# Nanobody substitutions against Sutterella pyrroline-5-carboxylate reductase

The target is pyrroline-5-carboxylate reductase from Sutterella, or possibly one domain of it: MLTIGFLGGGNMAGALIGGLLAGGPRSDLKVHVTDLHEDKLARLAALGAQTHSGVGEWAASCDLMVFAVKPQGMKTALASLMPFLNPDGAALTIAAGIEAAAYADWLNGYPLMRAMPNTPAMVGMGVSGLWIPAGISETAANAARQVLAAAGKVVEVKTEADIDLVGAIPGSGPAYVFRFMEALEKAGIKRGLPPESAHALALGTVLGAAVLADKSGEAFSKLRENVTSKGGTTAKALEVMNNRDIDGMMDEAVNAALKRTAEMKALFR

The starting binder is a 114-residue nanobody: QVQLVESGGGLVQAGGSLRLSCAASGSFFRIDVMGWYRQAPGKQRELVAAIARSGTTSYADSVKGRFTLSRDNAKNTVYLQMNSLKPEDTAVYYCNVWGVFDYWGQGTQVTVSS

Predicted starting complex, target first:
């Protein structure tokens, strides 16, 4: 019997819990959750989670405690939680912008892992980074893997700093993809497509390309070449993208996200 | 894109019964939880009952034993059988569908007279 607690029942916690309990209640797993909002708890209770209006003795039974509150309220929430934590347990934070050193200070060195899920976890198609520092038990590490795998793929990273890279690529990446779809949609509308048609064409193009890439297993450059005839319309369109330095644009976007992450870490010390 | 059609509300005397239904239609990714909330005049909206795709249910304490929630997954329809109705059950009842997104019906009035 594995027992996992969630501090916070927001959208990401709901996606993880929903994935863990997709088949209903389990004899091998107990899930606890607390949140300030009763309507969030009611829906999680229907999924089979044991819900609580606040922190309490239920936290002492948890092999893993998932920190799923917003960074701004994390220190205050953990001050309330700390007296109840299972001394043999560990924590997994999914919050951005707070370093493990800060958690260590607030929680007197309680074992802590960091993860960076992304919003497609809400549809079971997430990509999460997971950092497991030295000294974490195999029981706790496997619990963290199970939680994150419930909503998508898990990429274990070697350093805490690599979590920032996960934040900048798959963390912010859905927004980059939505922005690209928006730009393609606008280009179609400008050329006379009805807005609904432009939307469907842009969305279908990105979804189809992503699924093709995933199923083929081929390098992105090979896939691009396969749909690019010499002297064709695709070749001319790609020439524009290359001349505008799409690589440099993406590098600068990732750097901007990393710089903001560094600023946030300074704010939440 | 998602439409929720609620039915079955009305006026009933205390001790009577009503059956609410809510059918979800349209283009949606998946539905994990369906249920009913209610809002009486001057009060906040509160959970009545919720049911997961697995059939697992959750009920407010005030309705346990009197209300029964069931779900037809093939029709994306949820039913609330309300028995032994009391005047304090008087409220607008809202269908709720939750999964990736959160969808609400327009509400149906239930009035229980003494």
């Amino acid at each position: 019997m594995l027992t996992i607690g969630f501090l916070g029942g927001g959208n990401m916690a709901g996606a993880l819990i929903g994935g863990l309990l997709a088949g209903g209640p389990r004899s091998d797993l107990k899930v606890h959750v607390t949140d300030l909002h009763e309507d969030k708890l009611a829906r999680l209770a229907a999924l089979g989670a044991q819900t609580h209006s606040g922190v309490g003795e239920w936290a002492a039974s948890c092999d893993l405690m998932v920190f799923a509150v917003k960074p701004q309220g994390m220190k205050t929430a953990l001050a309330s939680l700390m007296p109840f934590l299972n001394p043999d347990g560990a924590a997994l934070t999914i919050a951005a912008g707070i370093e493990a050193a800060a958690y260590a200070d607030w929680l007197n060195g309680y074992p802590l892992m960091r993860a960076m899920p992304n919003t497609p976890a809400m549809v079971g198609m997430g990509v999460s980074g997971l950092w497991i520092p030295a000294g974490i038990s195999e029981t706790a590490a496997n619990a963290a893997r199970q939680v994150l795998a419930a909503a998508g793929k898990v990429v274990e990273v070697k350093t805490e700093a690599d979590i920032d890279l996960v934040g900048a690529i798959p963390g912010s990446g859905p927004a980059y993809v939505f922005r690209f779809m928006e730009a393609l949609e606008k280009a179609g509308i400008k050329r006379g497509l009805p807005p609904e048609s432009a939307h469907a064409l842009a969305l279908g193009t990105v979804l189809g390309a992503a699924v093709l890439a995933d199923k083929s297993g081929e390098a992105f450059s090979k896939l691009r070449e396969n749909v690019t005839s010499k002297g064709g319309t695709t070749a001319k369109a790609l020439e524009v993208m290359n001349n505008r330095d799409i690589d440099g644009m993406m590098d600068e976007a990732v750097n901007a996200a990393l710089k903001r992450t560094a600023e946030m870490k300074a704010l939440f010390r | 894109q998602v439409q929720l059609v609620e039915s079955g509300g009305g006026l009933v005397q205390a001790g009577g019964s009503l059956r609410l239904s809510c059918a979800a239609s349209g283009s949606f990714f998946r539905i994990d939880v369906m249920g009913w909330y209610r809002q009486a005049p001057g009060k906040q909206r509160e959970l009545v009952a919720a049911i997961a795709r697995s059939g697992t249910t959750s009920y407010a304490d005030s309705v346990k034993g009197r209300f029964t929630l069931s779900r037809d997954n093939a029709k994306n329809t949820v039913y609330l059988q309300m028995n032994s109705l009391k005047p304090e059950d008087t409220a607008v009842y809202y269908c709720n569908v939750w999964g990736v997104f959160d969808y609400w019906g327009q509400g149906t009035q239930v009035t229980v007279s003494s």

The site centres on a target helix carrying Asp39, Ala42, Arg43, Ala45, Ala46 and Leu47, with Met122 and Val123 nearby. It is largely nonpolar, although the target's Arg43 forms a salt bridge with the binder's Asp102. Numbering runs sequentially along each chain, without an antibody scheme. Every structure and outcome here is computed rather than measured.

## Trial 1: A52G and T56V

In the binder's CDR2, Ala52 rests on the target's Leu47 and Thr56 on its Ala46. With both replaced, the modelled interface improves, and this variant becomes the parent. Gly52 only grazes Ala46, Val56 meets both Pro25 and Ala46, and the binder's Ser58 loosens from Ala45 and Ala46. Glycine may let the loop settle closer, and valine may suit the nonpolar patch, but their effects cannot be separated.

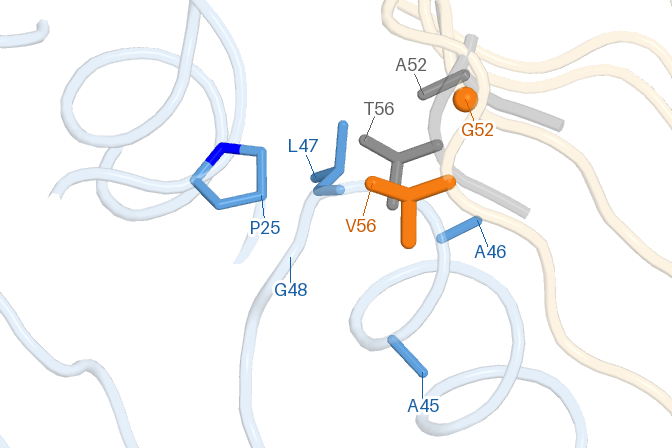
A52G and T56V beside the target's Pro25, Ala46 and Leu47, with old side chains gray, new ones orange and target residues blue. In every panel, a dashed line is a polar contact in that particular model; the discussion ignores those that don't recur across predictions.

## Trial 2: G52S and V56L

Both positions change again: Gly52, at the edge of the target's Ala46, and Val56, against Pro25 and Ala46. The modelled interface deteriorates. Ser52 hydrogen-bonds to the Ala46 backbone and the binder's Ser58 regains Ala46, but Leu56 merely brushes the surface. Either substitution could be spoiling the fit.

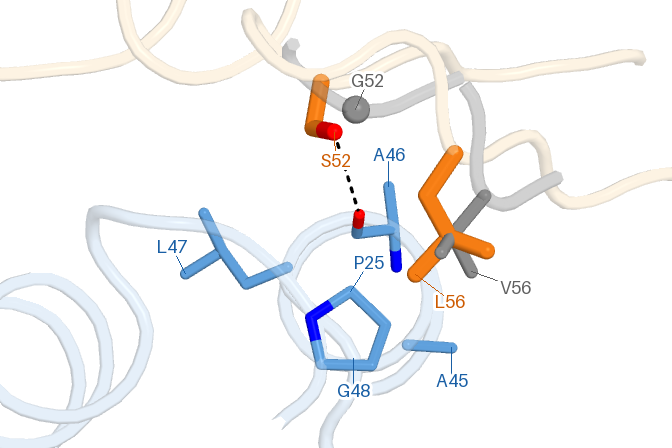
G52S and V56L near the target's Pro25, Ala46 and Leu47.

## Trial 3: W98E

Trp98 in CDR3 lies against the target's Arg43 and Leu47. Glutamate here makes the modelled interface deteriorate. It keeps contact with Arg43 and adds a salt bridge to it, but loses Leu47. The ion pair apparently cannot replace the indole's broad nonpolar face.

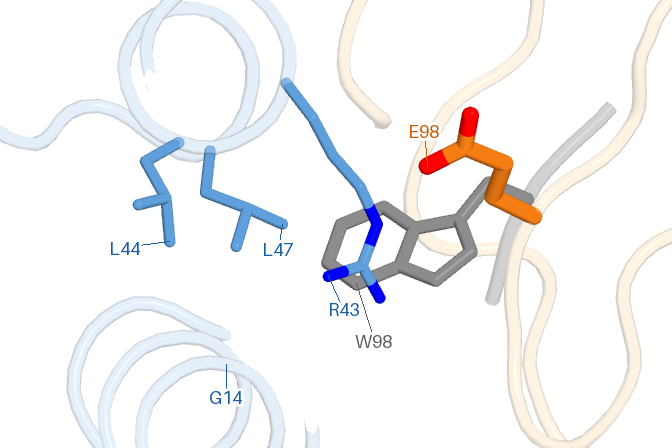
W98E with the target's Arg43 and Leu47.

## Trial 4: I51L and V56I

The binder's Ile51 skims the target's Ala46, while Val56 sits on Pro25 and Ala46. The modelled interface is essentially unchanged, so the parent stays. Both new residues repeat the old contacts, and the binder's Val100 picks up Met122. Like valine, isoleucine is beta-branched, which may preserve the fit at 56.

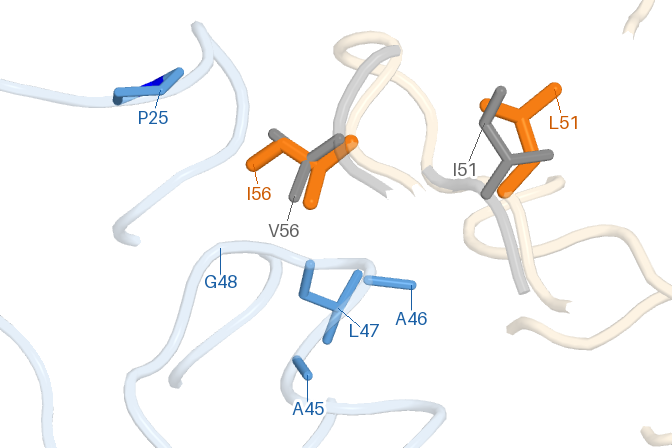
I51L and V56I near the target's Pro25 and Ala46.

## Trial 5: S58M

The parent's Ser58 lightly touches the target's Ala42, Ala45 and Ala46. Methionine leaves the modelled interface about level and is not kept. It settles on Ala42, and the binder's Asp32 meets the target's Leu47, with no evident net benefit.

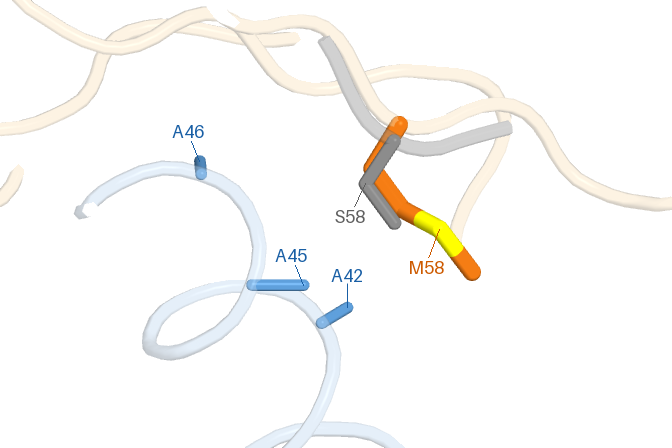
S58M with the target's Ala42, Ala45 and Ala46.

## Trial 6: G52N

Asparagine replaces the binder's Gly52, which just reaches the target's Ala46. The modelled interface deteriorates sharply, and no reliable pose emerges. There is probably too little room against the helix, or the loop needs a backbone shape that favors glycine.

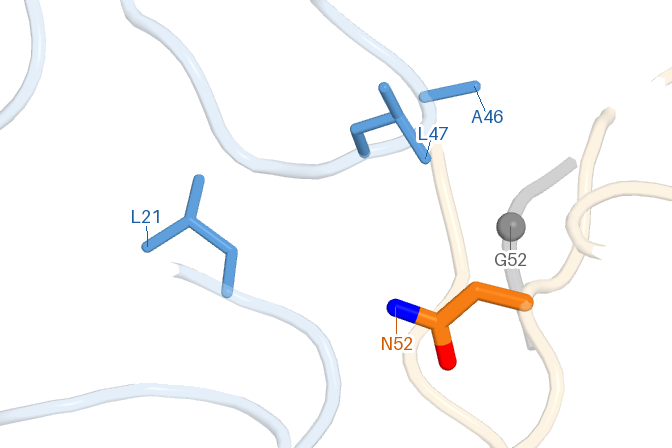
G52N with the target's Leu21, Ala46 and Leu47.

## Trial 7: V33D

Val33 in CDR1 nestles among the target's Arg43, Ala46 and Leu47. With aspartate, the modelled interface deteriorates severely, and the binder cannot be placed with confidence. Even near an arginine, burying a carboxylate against nonpolar residues is likely to be costly.

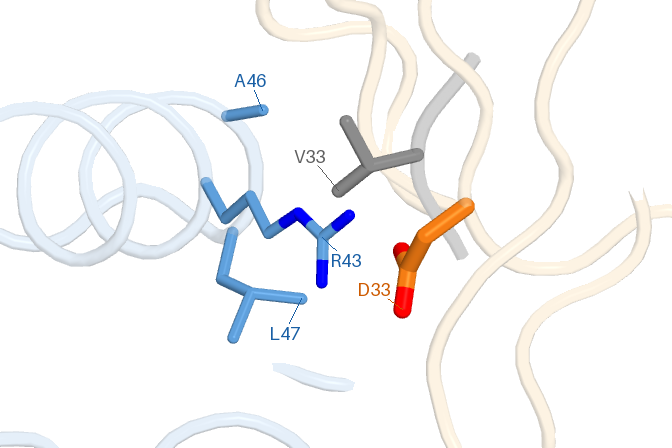
V33D with the target's Arg43, Ala46 and Leu47.

## Trial 8: D102E

The binder's Asp102 pairs with the target's Arg43. Lengthening it makes no real difference to the modelled interface, and the parent stands. The salt bridge survives, while the binder's Asp32, Trp98 and Val100 gain contacts with the target's Leu47, Gly14 and Met122, respectively. Either acid seems able to reach the flexible arginine.

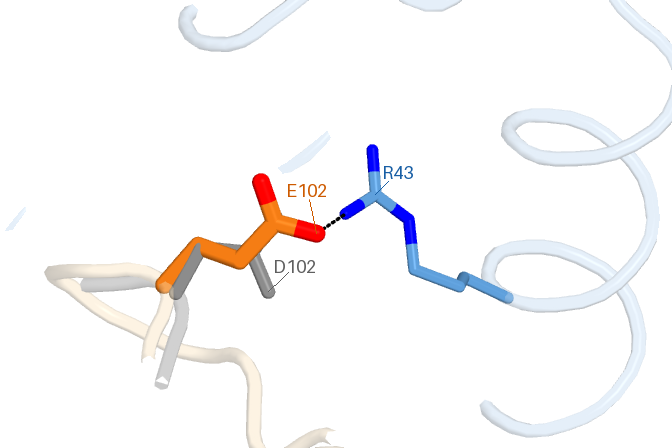
D102E with the target's Arg43.

## Trial 9: F29T and G52R

Phe29 in CDR1 leans on the target's Val123, and Gly52 borders Ala46. Replacing both, the modelled interface deteriorates greatly and offers no trustworthy pose. A bulky residue at 52 could account for this, given trial 6, so the importance of Phe29 remains unknown.

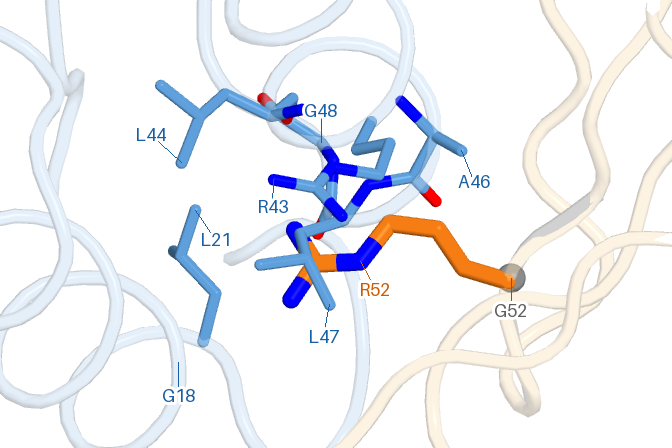
G52R, laid onto the parent's pose, near the target's Leu21, Ala46 and Leu47.

## Trial 10: D32F and G52Y

Aromatic rings replace the binder's Asp32 and Gly52, which lightly touch the target's Leu47 and Ala46, respectively. The modelled interface deteriorates markedly, leaving the pose uncertain. Crowding at 52 is again plausible, and Phe32 cannot be judged separately.

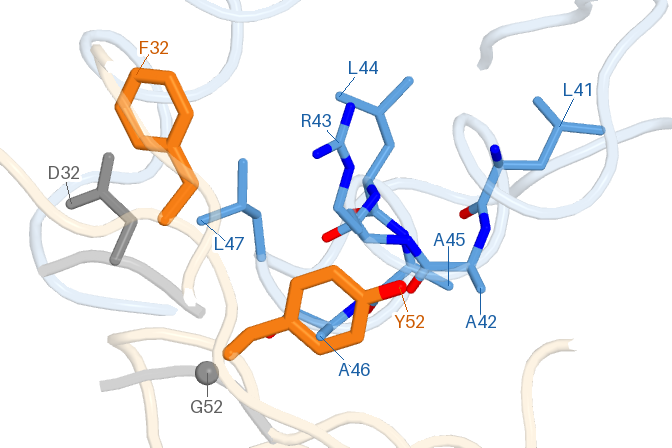
D32F and G52Y, laid onto the parent's pose, along the target's helix from Leu41 to Leu47.

## Trial 11: G52S

Serine alone now replaces the binder's Gly52, beside the target's Ala46. The modelled interface deteriorates, though less than with asparagine. The hydrogen bond to the Ala46 backbone returns, yet apparently does not repay the loss of glycine's small size or flexibility. Leu56 therefore need not be responsible for the result of trial 2.

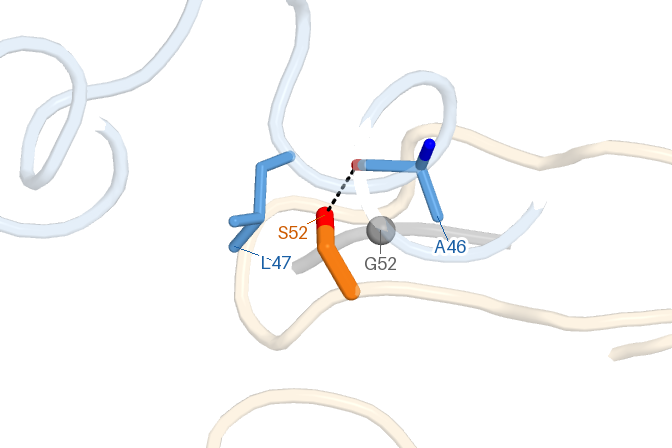
G52S with the target's Ala46 and Leu47.

## Trial 12: I51V

The binder's Ile51, in glancing contact with the target's Ala46, is shortened by one carbon. The modelled interface holds steady, and the substitution is dropped. Val51 makes the same faint contact, suggesting that this side chain contributes little directly.

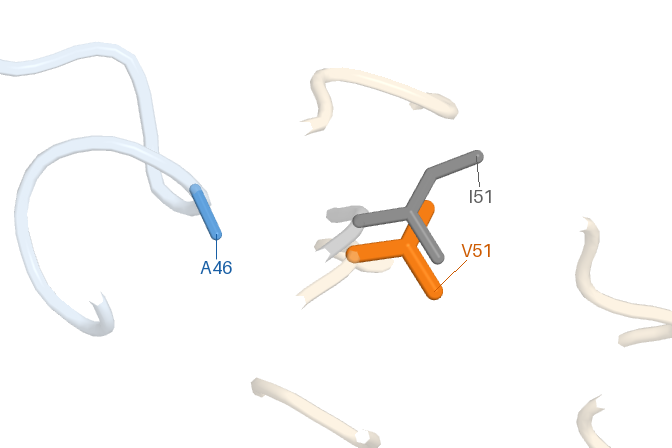
I51V with the target's Ala46.

## Trial 13: V33Y

Tyrosine replaces the binder's Val33, which contacts the target's Arg43, Ala46 and Leu47. The modelled interface deteriorates, and no dependable pose is found. The ring may be too large. Together with trial 7, this suggests a spot suited to a compact, nonpolar residue.

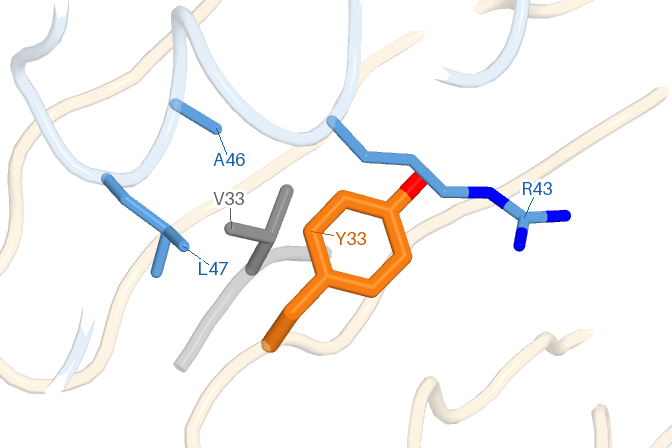
V33Y with the target's Arg43, Ala46 and Leu47.

## Trial 14: G99S

Gly99 in CDR3 has no consistent contact with the target. With serine, the modelled interface improves, giving a new parent. Ser99 also stays clear, while the binder's Asp32 gains the target's Leu47 and Val100 gains Met122. Both contacts appeared in trial 8 without benefit, so they hardly explain the result; serine may instead steady the loop.

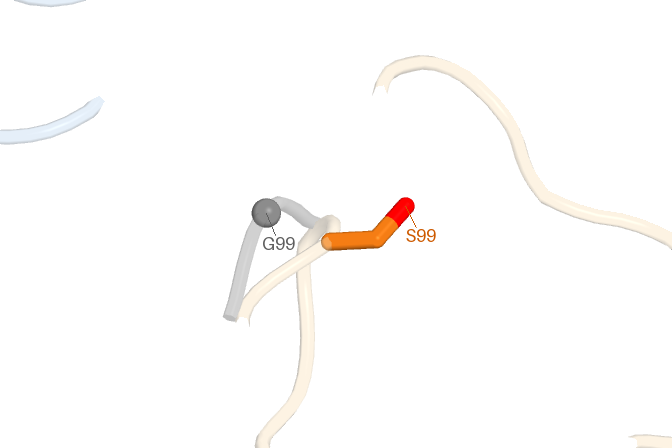
G99S, with no target residue close enough to draw.

## Trial 15: I51R

Arginine replaces the binder's Ile51, still at the fringe of the target's Ala46. The modelled interface deteriorates. Arg51 keeps that light touch and Val56 adds the target's Gly48, so the contacts offer no explanation. Since leucine and valine were tolerated, position 51 may support CDR2 through nonpolar packing within the nanobody.

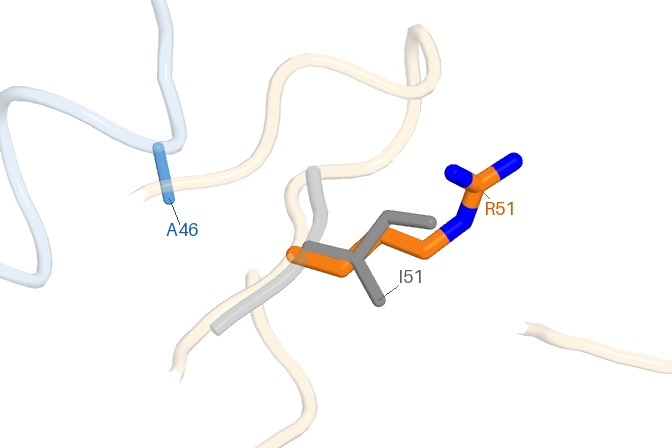
I51R with the target's Ala46.

## Trial 16: F28I

Phe28 in CDR1 makes no lasting contact with the target. Isoleucine improves the modelled interface and is carried forward. It makes no steady contact either, and the binder's Asp32 loses the target's Leu47. The contacts do not account for the gain, which might come from a change in CDR1's shape.

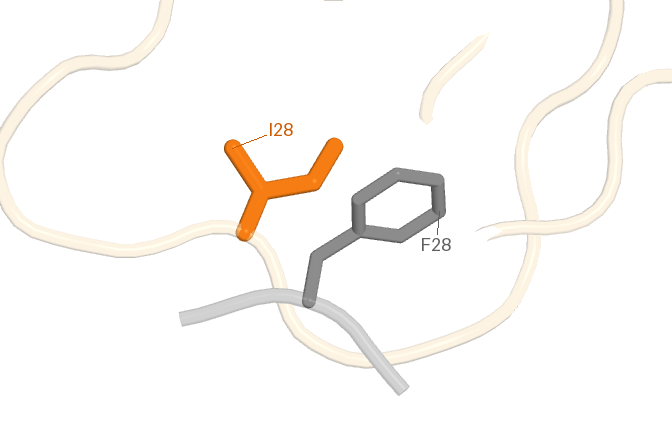
F28I, with no target residue near enough to show.

## Trial 17: R30G

Arg30 in CDR1 lies against the target's Ala15, Gly19 and Met122, and shares a backbone-to-backbone hydrogen bond with Met122. On removing its side chain, the modelled interface improves, and the substitution is kept. Gly30 only brushes Met122 and Val123, but the binder's Ile31 now rests on Met122. Glycine may free the loop to present this nonpolar neighbor.

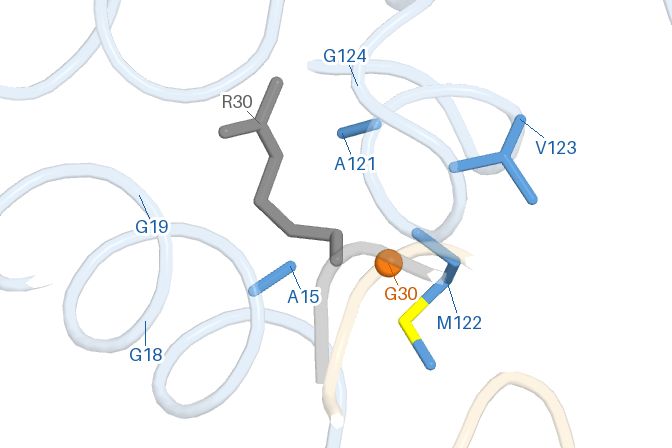
R30G with the target's Ala15, Gly19, Met122 and Val123.

## The final design

The best design carries F28I, R30G, A52G, T56V and G99S: QVQLVESGGGLVQAGGSLRLSCAASGSIFGIDVMGWYRQAPGKQRELVAAIGRSGVTSYADSVKGRFTLSRDNAKNTVYLQMNSLKPEDTAVYYCNVWSVFDYWGQGTQVTVSS

Its modelled interface is greatly improved over the start, and the pose is predicted with confidence.

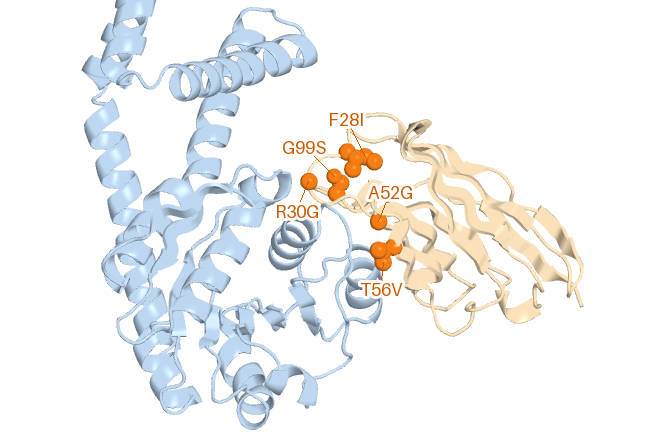
The whole final complex, with the target pale blue, the binder pale orange and side chains that differ from the start as orange spheres.

## What this target wants

The predictions favor close, nonpolar packing around the target's Arg43, Ala46 and Leu47. Binder position 33 suits a compact valine against all three. Position 98 suits a broad tryptophan, which in the final model covers the target's Gly14, Arg43, Leu44 and Leu47 and hydrogen-bonds to Asn11. Either acid at 102 pairs with Arg43.

In CDR2, the predictions favor glycine at 52, an aliphatic residue at 51, and valine or isoleucine at 56 against the target's Pro25 and Ala46. The binder's Ser58 hydrogen-bonds to the Ala42 backbone, though methionine is tolerated. The binder's own Leu47 meets the target's Asp39 and Ala42, and its Ile31 meets Gly14, Ala15 and Met122; neither position was varied. Gly30, Ile28 and Ser99 are favored too, possibly through loop shape.

The models argue against serine or larger residues at 52, aspartate or tyrosine at 33, arginine at 51 and glutamate at 98. On this surface, an added hydrogen bond or salt bridge is not predicted to make up for a poorer fit.